# Nanobody design against ribonuclease H from Tieghemiomyces parasiticus

The target is ribonuclease H from Tieghemiomyces parasiticus, or possibly one domain of it. Enzymes of this family cleave the RNA strand of RNA–DNA hybrids.

Target sequence: MGNTKGYYRPRALTSAPKTLQVVYTDGMALRNGQADASGGVGVYFGPGDSRNISEPLKGARQTNQRAGLEAIKRAVESTPRNVPLRVRTDSSYAVGGLSDWGDRWESNGWTNSRGQPVANKDLFKEIGGLVKERTAPTTFEHVYAHRGSYGNQQAGNLARRGA

The site centers on the target's Thr139–His142 strand and the loop around Pro137 that leads into it, with helices and the strand bearing Arg86 nearby.

Starting nanobody (VHH): QVQLVETGGGLVQAGGSLRLSCAASGSISGIQVMGWFRQAPGKEREFVATINVSNGRLYYADSVKGRFTISRDNGKNMVYLQMHSLKPEDTAIYYCAALGVVYSSSGNPYDYWGQGTQVTVSS

Co-folded model of the target and the binder:
């Protein structure tokens, strides 16, 4: 699968320490925001990795945000608990919630700054619980969509096929 | 930018103790995880002990659990690794790491590593 920029090499995959697992995740919803929206979940560990996921988003709420969070949940579930994990996503919403805001929400009863319940708190709670059960660190990294990130493109393809 | 400087490595007999220190300088806002990795000759770099910066949770590799303690000096950019009951298999270069740094919205590189400090445990 080719480089979209022409000069970009997938150095992150070949140069990453073997004891640090990098995983790319993406979620999408066809007809997002409409009653018949159909979401997909993509998880990319690497070429030919048996843990790669391309599946429809389950459940009644079919949104981009839920698909993205579900992809992250599946990535965490599919990584050994004792291996350091880096989850890459193009969702600043997910990264913000999982790396900055989640502890604040947990301490304030899952209420946002406007006094309303945090959207998708069920998935944030599930992912937080999974991370807490791990015995190695987890980090979340925002990557920009469509900027030649090979792994993000692969996760996006998997999500699209799953939708 | 984040700069990391390790100190405290050295030679110690099996069963002994050492304390490693890591001083971080520069912009350190946005760091998700700080801690220690190690690499023995002919082996791959492995996770040793880390702290999640936002919530203080501590993580230890199985091989060091109960023998090593990681701590962070609040308000000072220092991370420590107290090592007890050292074994010859702990011999390695120990690297301080600052992982998942959100330095800029432009997507700048986000893992910083020190140059390492040698720990040698003789039998």
């Amino acid at each position: 699968m080719g480089n979209t920029k022409g000069y970009y090499r997938p150095r992150a995959l070949t140069s990453a320490p073997k004891t640090l697992q990098v995983v790319y995740t993406d979620g999408m919803a066809l007809r997002n925001g409409q009653a018949d929206a159909s979401g997909g979940v993509g998880v990319y560990f690497g070429p030919g990795d048996s843990r790669n996921i391309s599946e429809p988003l389950k459940g009644a709420r079919q949104t981009n945000q839920r698909a993205g969070l579900e992809a992250i949940k599946r990535a965490v579930e599919s990584t050994p608990r004792n291996v350091p994990l880096r989850v890459r996503t193009d969702s600043s919403y997910a990264v913000g919630g999982l790396s900055d805001w989640g502890d604040r929400w947990e301490s304030n009863g899952w209420t946002n700054s406007r006094g309303q319940p945090v959207a998708n708190k069920d998935l944030f709670k599930e992912i937080g619980g999974l991370v807490k059960e791990r015995t190695a660190p987890t980090t979340f990294e925002h990557v920009y969509a469509h900027r030649g990130s090979y792994g993000n493109q692969q996760a996006g393809n998997l999500a699209r096929r799953g939708a | 930018q984040v700069q990391l400087v390790e100190t405290g490595g050295g030679l110690v007999q099996a069963g002994g103790s050492l304390r490693l220190s890591c001083a971080a300088s520069g912009s350190i806002s946005g760091i998700q995880v700080m801690g220690w990795f190690r690499q023995a000759p002919g082996k791959e770099r492995e996770f040793v002990a880390t702290i999640n910066v936002s919530n203080g949770r501590l993580y230890y590799a199985d091989s060091v659990k109960g023998r090593f303690t990681i701590s962070r000096d609040n308000g000072k950019n220092m991370v420590y690794l107290q090592m007890h009951s050292l074994k010859p298999e702990d011999t390695a270069i120990y690297y301080c790491a600052a992982l998942g740094v959100v330095y800029s919205s432009s997507g700048n590189p986000y893992d910083y590593w020190g140059q390492g400090t040698q720990v040698t445990v003789s039998s």

Numbering runs sequentially along each chain and follows no antibody scheme. All structures and changes in binding described here are predicted, not measured. Each trial mutates the template, meaning the best design so far.

## Trial 1: Arg57→Lys, Asp111→Ser

With Arg57→Lys and Asp111→Ser in place, the binder is predicted to fall far below the template. In the template, CDR2's Arg57 lies against target Lys132 and hydrogen-bonds to its backbone, while CDR3's Asp111 forms a salt bridge with target Arg86. The variant has no reliable pose. Lysine keeps the charge but lacks arginine's broad hydrogen-bonding group, and serine cannot form a salt bridge, so either could be responsible.

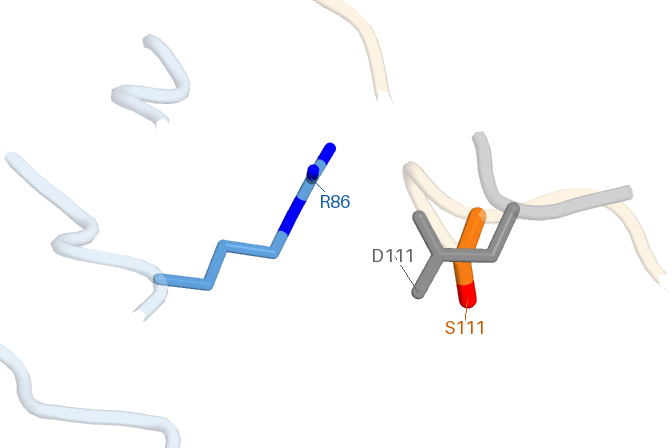
Asp111→Ser beside target Arg86, with the old side chain gray, the new one orange and target residues blue. Only one of the repeated predictions is pictured each time, with dashes for its possible hydrogen bonds; the discussion ignores those that don't recur across predictions.

## Trial 2: Val33→His, Ser54→Arg

The predicted effect of Val33→His and Ser54→Arg on binding is an improvement. In CDR1, Val33 rests on target Pro137 and Thr139, whereas histidine keeps only Pro137. In CDR2, Ser54's hydrogen bond to target Asp103 gives way to a salt bridge from arginine to target Asp100, and the pose shifts. A long, positive side chain plausibly suits this acidic helix, though the two mutations are not separated. Both enter the template.

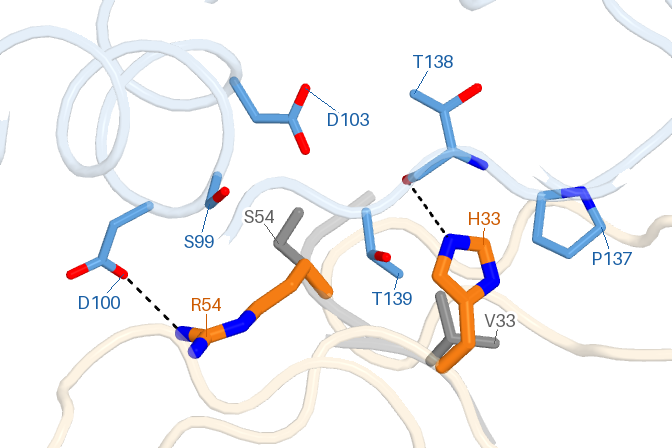
Val33→His and Ser54→Arg with target Asp100, Asp103, Pro137 and Thr139.

## Trial 3: Gly100→Trp, Tyr103→Asn

Gly100→Trp with Tyr103→Asn is predicted to be strongly unfavorable for binding. Both lie in CDR3, where Gly100 has no lasting target contact and Tyr103 hydrogen-bonds to target Asp100. No dependable pose emerges. Tryptophan may crowd the loop, or asparagine may be too short to replace the tyrosine.

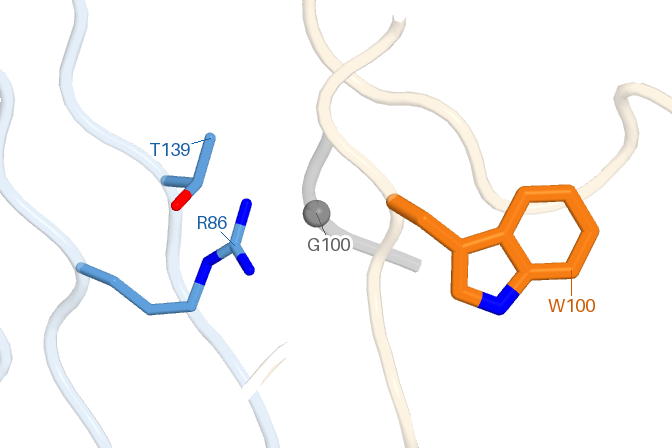
Gly100→Trp near target Arg86 and Thr139.

## Trial 4: Arg54→His, Arg57→Thr

Carrying Arg54→His and Arg57→Thr, the binder is expected to underperform the template badly. The arginines engage target Asp100 and Lys132 respectively, and without them the model cannot place the binder with confidence. Both replacements are shorter and largely uncharged, which may leave CDR2 unable to hold these sites.

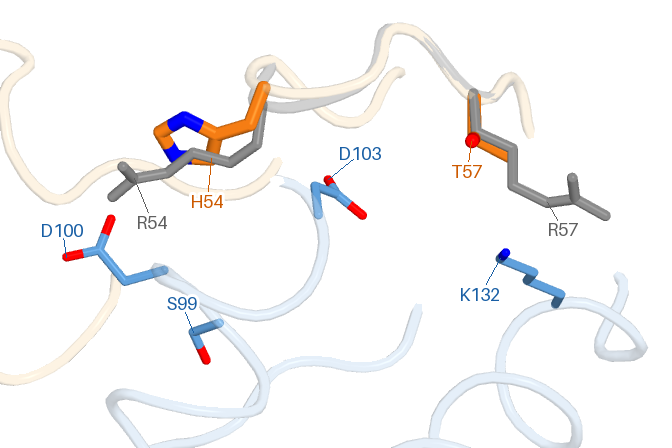
Arg54→His and Arg57→Thr, laid onto the template's pose, with target Asp100 and Lys132.

## Trial 5: His33→Asn

The modelled effect of His33→Asn is a large reduction in binding. Histidine packs against target Pro137, while asparagine only grazes Pro137 and Thr139. The pose moves, and binder Gln32 leaves target Ser99. Since valine and histidine both pack here, the proline seems to need a nonpolar or ring surface that a small amide cannot supply.

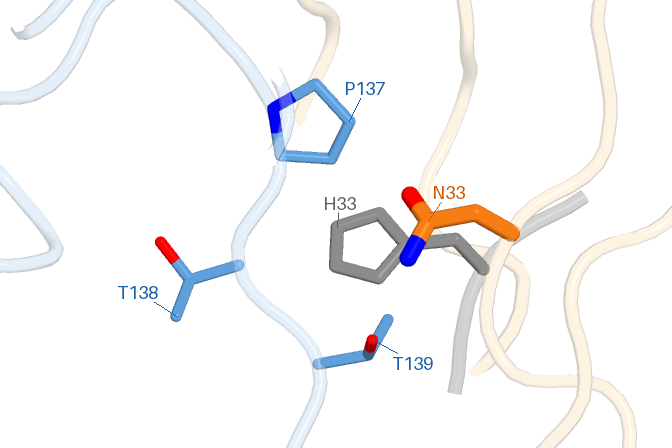
His33→Asn beside target Pro137, Thr138 and Thr139.

## Trial 6: Tyr59→Leu

Tyr59→Leu is computed to be highly unfavorable for binding. This CDR2 tyrosine lies across target Thr135, Ala136 and Pro137, and the leucine variant finds no convincing pose. Hydrophobicity alone appears insufficient: the loop probably favors tyrosine's flat ring and reach.

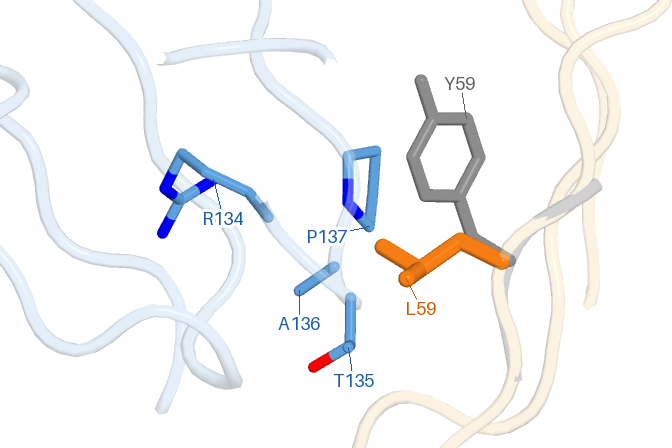
Tyr59→Leu, laid onto the template's pose, with target Arg134 through Pro137.

## Trial 7: Tyr59→Asn, Leu99→Phe, Gly100→Arg, Gly107→Asp

With Tyr59→Asn, Leu99→Phe, Gly100→Arg and Gly107→Asp, the binder is predicted to trail the template by a wide margin. The three CDR3 residues start with little contact: Leu99 brushes target Arg86 and Thr139, Gly107 brushes target Tyr144, and Gly100 has no steady partner. The variant's pose is unresolved. Losing Tyr59's ring could suffice to explain this, so little follows about the other mutations.

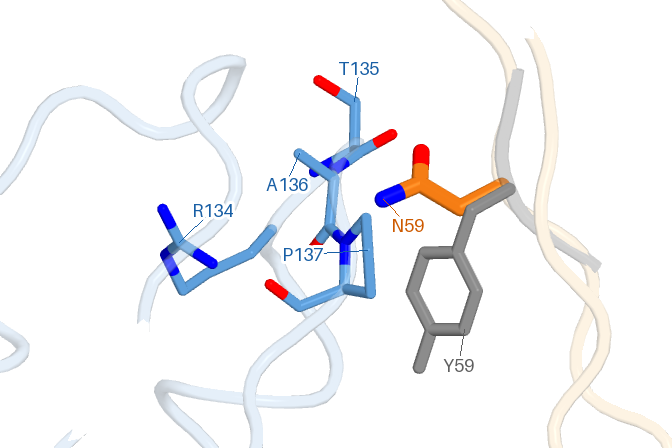
Tyr59→Asn, superposed on the template's pose, with target Arg134 through Pro137.

## Trial 8: Tyr110→Leu

The predicted effect of Tyr110→Leu on binding is roughly neutral. Either side chain at this CDR3 position rests against target Glu141, although binder Gln32 loses touch with target Ser99 in the variant. The aromatic ring seems dispensable here. The template keeps Tyr110.

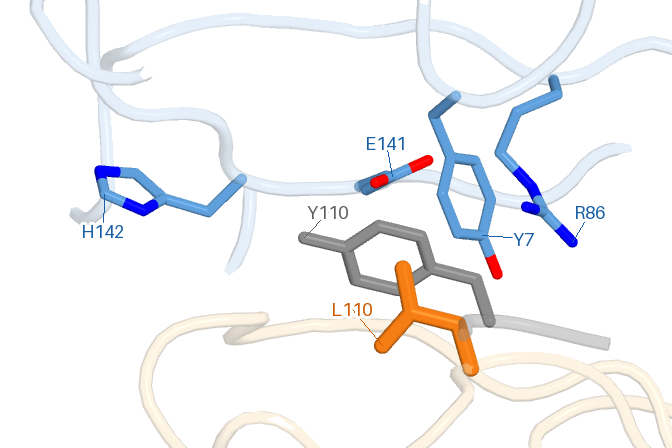
Tyr110→Leu with target Arg86, Glu141 and His142.

## Trial 9: Arg54→His, Tyr59→Arg, Val101→Ile, Ser104→His

Together, Arg54→His, Tyr59→Arg, Val101→Ile and Ser104→His are predicted to be very unfavorable for binding. In the template's CDR3, Val101 skims target Phe140 and Ser104's backbone hydrogen-bonds to target Tyr144. No trustworthy pose remains. The likelier causes lie in CDR2, which gives up both the arginine paired with target Asp100 and the ring on the Pro137 loop.

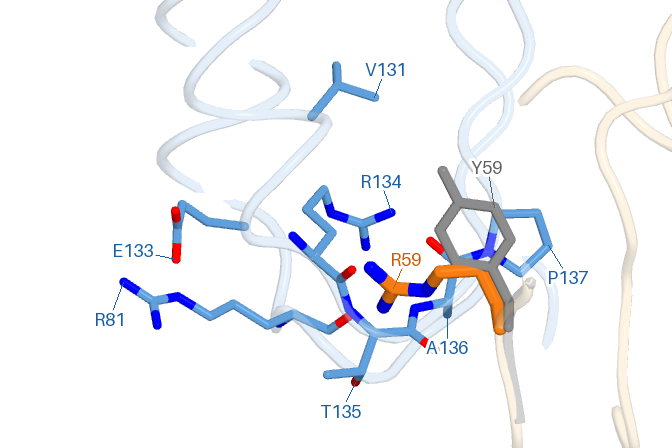
Tyr59→Arg, laid onto the template's pose, with target residues including Arg134 through Pro137.

## Trial 10: Pro109→Phe, Asp111→Tyr

With Pro109→Phe and Asp111→Tyr, the modelled binder does much worse than the template and has no well-defined pose. Pro109 makes no consistent target contact but may shape CDR3. Tyrosine at 111 removes the charge that pairs with target Arg86. Either change could account for the result.

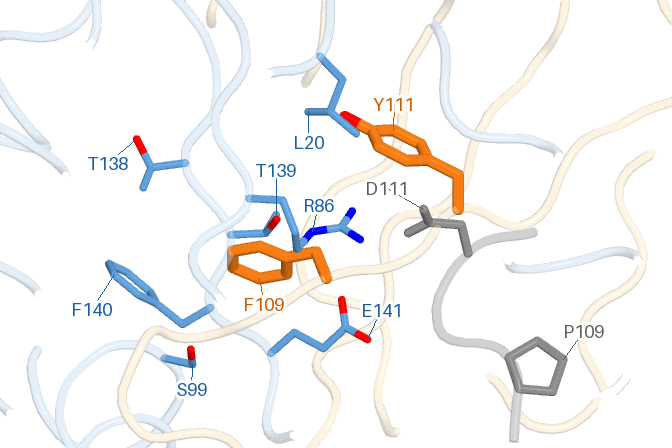
Asp111→Tyr and Pro109→Phe, laid onto the template's pose, near target Leu20, Arg86 and Glu141.

## Trial 11: Tyr110→Asn, Asp111→Tyr

The expected effect of Tyr110→Asn and Asp111→Tyr is a steep reduction in binding. The original pair packs against target Glu141 and forms the salt bridge to target Arg86; the new pair yields no reliable pose. Position 110 tolerates leucine, so suspicion falls on losing Asp111, though that mutation is not tested alone.

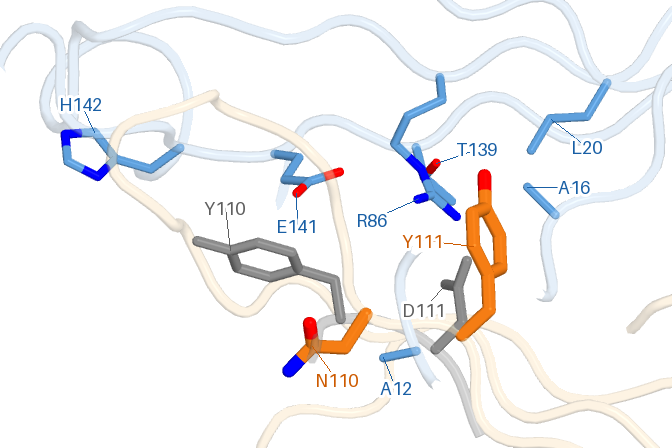
Asp111→Tyr and Tyr110→Asn, laid onto the template's pose, near target Arg86, Glu141 and His142.

## Trial 12: Arg57→Asn, Gly100→Ile, Ser104→Asn, Gly107→Leu

The set Arg57→Asn, Gly100→Ile, Ser104→Asn and Gly107→Leu is predicted to be deeply unfavorable for binding. Arg57 holds target Lys132, Ser104 and Gly107 adjoin target Tyr144, and Gly100 has no regular partner. The variant's placement is uncertain. Asparagine may not reach Lys132, and replacing both glycines may restrict the shapes CDR3 can take.

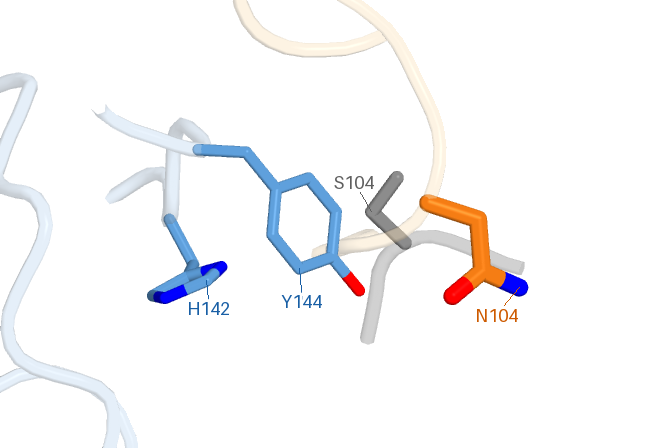
Ser104→Asn, laid onto the template's pose, with target His142 and Tyr144.

## Trial 13: Arg54→Asp, Tyr59→Asp, Pro109→Trp, Tyr110→Asn

With Arg54→Asp, Tyr59→Asp, Pro109→Trp and Tyr110→Asn, predicted binding is far poorer than the template's. No credible pose is found. Asp54 would face target Asp100 with a like charge, and Asp59 offers no ring to the Pro137 loop. Any effect of replacing Pro109, or Tyr110 against target Glu141, cannot be separated from these.

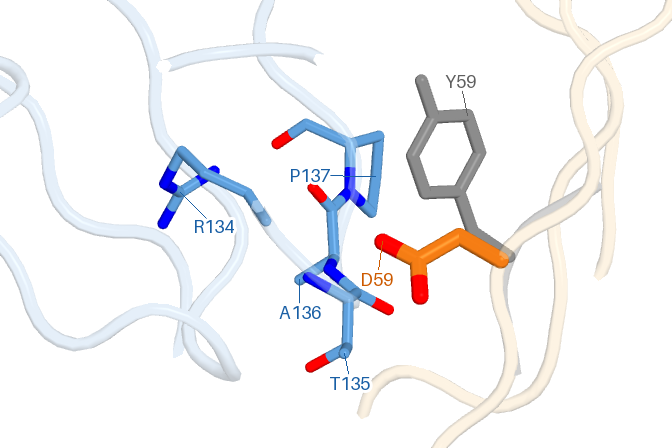
Tyr59→Asp, laid onto the template's pose, with target Arg134 through Pro137.

## Trial 14: Leu99→Phe

The computed effect of Leu99→Phe on binding is an improvement. Leucine only skirts target Arg86 and Thr139, whereas phenylalanine packs against target Leu20, Pro137 and Thr139, apparently filling space leucine leaves open. As the pose adjusts, framework Phe37 meets target Leu20, and Arg54 and Arg57 hydrogen-bond to the backbones of target Ser99 and Val131 respectively. Gln32 loses target Ser99.

Phe99 joins the template. Its presence in trial 7 shows how other mutations can mask a useful one.

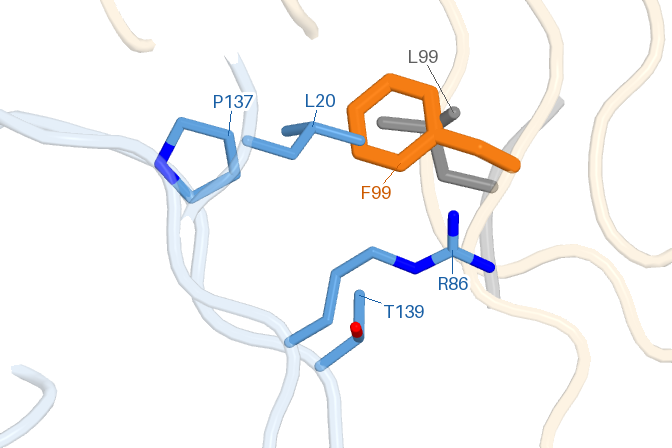
Leu99→Phe among target Leu20, Arg86, Pro137 and Thr139.

## Trial 15: His33→Leu, Tyr103→Gln, Ser105→Ala, Tyr110→Ser

The combination His33→Leu, Tyr103→Gln, Ser105→Ala and Tyr110→Ser is predicted to be favorable for binding. Leu33 keeps the packing that His33 now has on target Pro137 and Thr139, without its hydrogen bond to the Thr138 backbone. Position 105 stays marginal, moving from target Tyr144 to Arg147.

Tyr103 rests on target Val95 and His142 in the template. Gln103 instead pairs backbone to backbone with His142, packs against target Val143 and Tyr144, and hydrogen-bonds to the Tyr144 backbone. Tyr110's hydrogen bond to the His142 backbone is replaced by bonds from Ser110's side chain and backbone to target Arg86 and Glu141.

In the shifted pose, binder Phe99 and the Gly100 backbone engage target Arg86, and binder Val101 pairs with the His142 backbone. The contacts that Phe37, Arg54 and Arg57 gained in trial 14 disappear. Smaller side chains may let CDR3 settle along the target strand, but no single mutation can be credited. All four are carried forward.

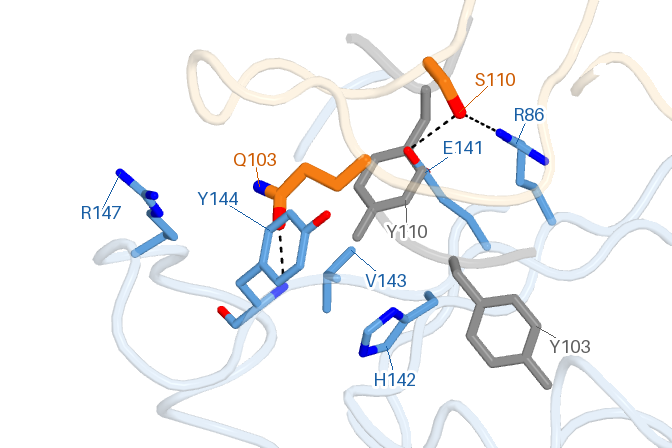
Tyr103→Gln and Tyr110→Ser, with the old binder laid onto the new pose, beside target Arg86 and Glu141 through Tyr144.

## Trial 16: Leu33→Tyr, Arg54→Gln, Arg57→Tyr, Tyr59→Trp

With Leu33→Tyr, Arg54→Gln, Arg57→Tyr and Tyr59→Trp, the binder is predicted to lag far behind the template. The original residues cover target Thr139, Asp100, Lys132 and the Pro137 loop, and the variant has no secure pose. Larger rings may crowd that loop, while CDR2 also loses both arginines. Tryptophan at 59 cannot be judged separately.

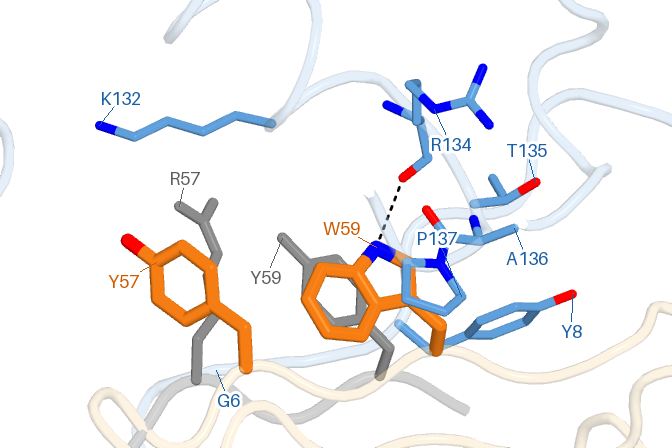
Tyr59→Trp and Arg57→Tyr with target Lys132 and Arg134 through Pro137.

## Trial 17: Arg54→Gly, Phe99→Leu

The predicted effect of Arg54→Gly and Phe99→Leu is a sharp reduction in binding. Glycine loses the salt bridge to target Asp100, and leucine keeps target Leu20 but not Arg86. The binder shifts: Gln32 trades its hydrogen bond to the target Phe140 backbone for packing on Glu141, Arg57 stops packing on target Lys132, and Tyr59 leaves target Thr135. New contacts from binder Ser106 to target Tyr144 and Arg147 apparently do not compensate.

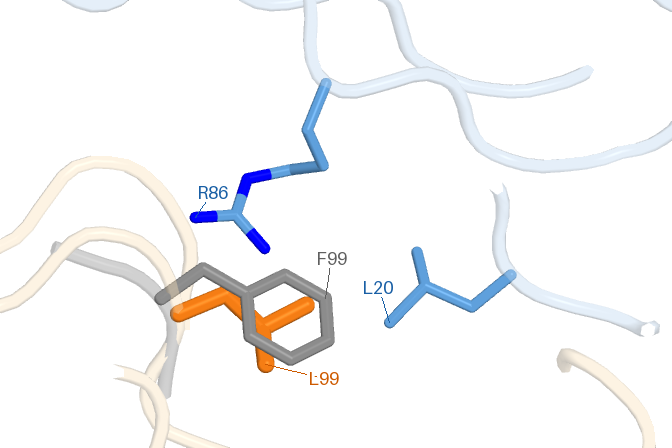
Phe99→Leu, with the old binder laid onto the new pose, beside target Leu20 and Arg86.

## Trial 18: Ser110→Asp

Ser110→Asp is modelled as strongly unfavorable for binding. Serine hydrogen-bonds to target Arg86 and Glu141, while aspartate holds no stable contact. Binder Tyr59 also stops packing on target Thr135, and Asp111 on Arg86. Repulsion from Glu141 is a likely cause, consistent with uncharged tyrosine, leucine and serine all being accommodated here.

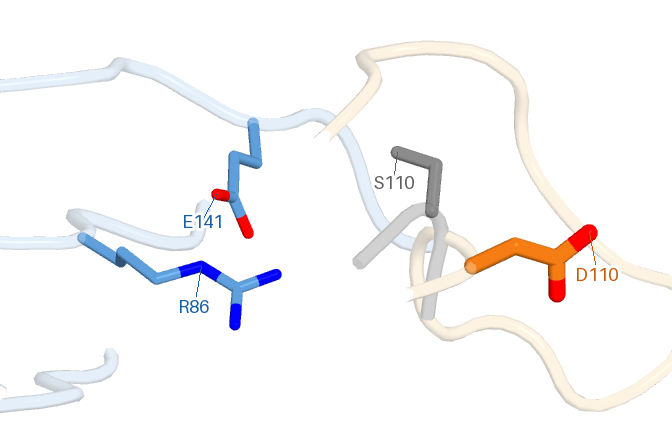
Ser110→Asp with target Arg86 and Glu141.

## The resulting design

The best design is the one from trial 15. It is predicted to bind far better than the start, with a confidently modelled interface, and carries Val33→Leu, Ser54→Arg, Leu99→Phe, Tyr103→Gln, Ser105→Ala and Tyr110→Ser.

Final sequence: QVQLVETGGGLVQAGGSLRLSCAASGSISGIQLMGWFRQAPGKEREFVATINVRNGRLYYADSVKGRFTISRDNGKNMVYLQMHSLKPEDTAIYYCAAFGVVQSASGNPSDYWGQGTQVTVSS

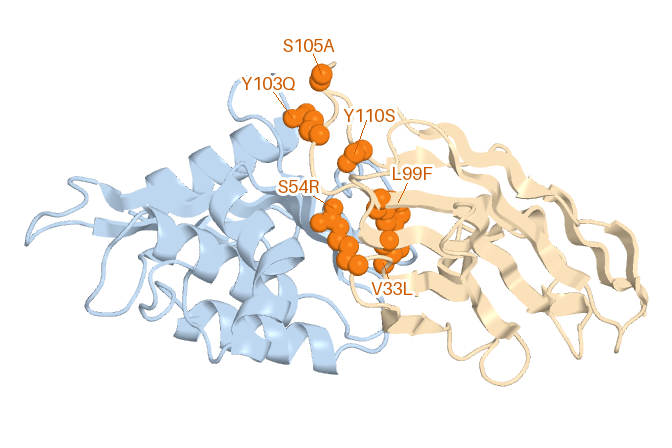
The whole final complex, with the target pale blue, the binder pale orange and side chains that differ from the start as orange spheres.

## What this target wants from a binder

The predictions favor close packing around target Pro137: Tyr59's ring and a moderately sized side chain such as leucine at binder position 33, supported by Phe47 and Thr50. They also favor phenylalanine at 99, against target Leu20 and Arg86.

The favored polar anchors are Arg54 toward target Asp100, Arg57 at the Lys132 backbone, and Asp111 toward target Arg86 and Arg88, although none is tested alone. In CDR3, the best model pairs the backbones of Val101 and Gln103 with target His142 and uses the small, neutral Ser110 to bridge target Arg86 and Glu141.

The clearest things to avoid are asparagine at 33, leucine at 59 and aspartate at 110. Every variant that replaces Arg54, Arg57, Tyr59, Gly100 or Asp111 is predicted to bind far worse, but nearly all carry several mutations, so these positions are best probed one at a time.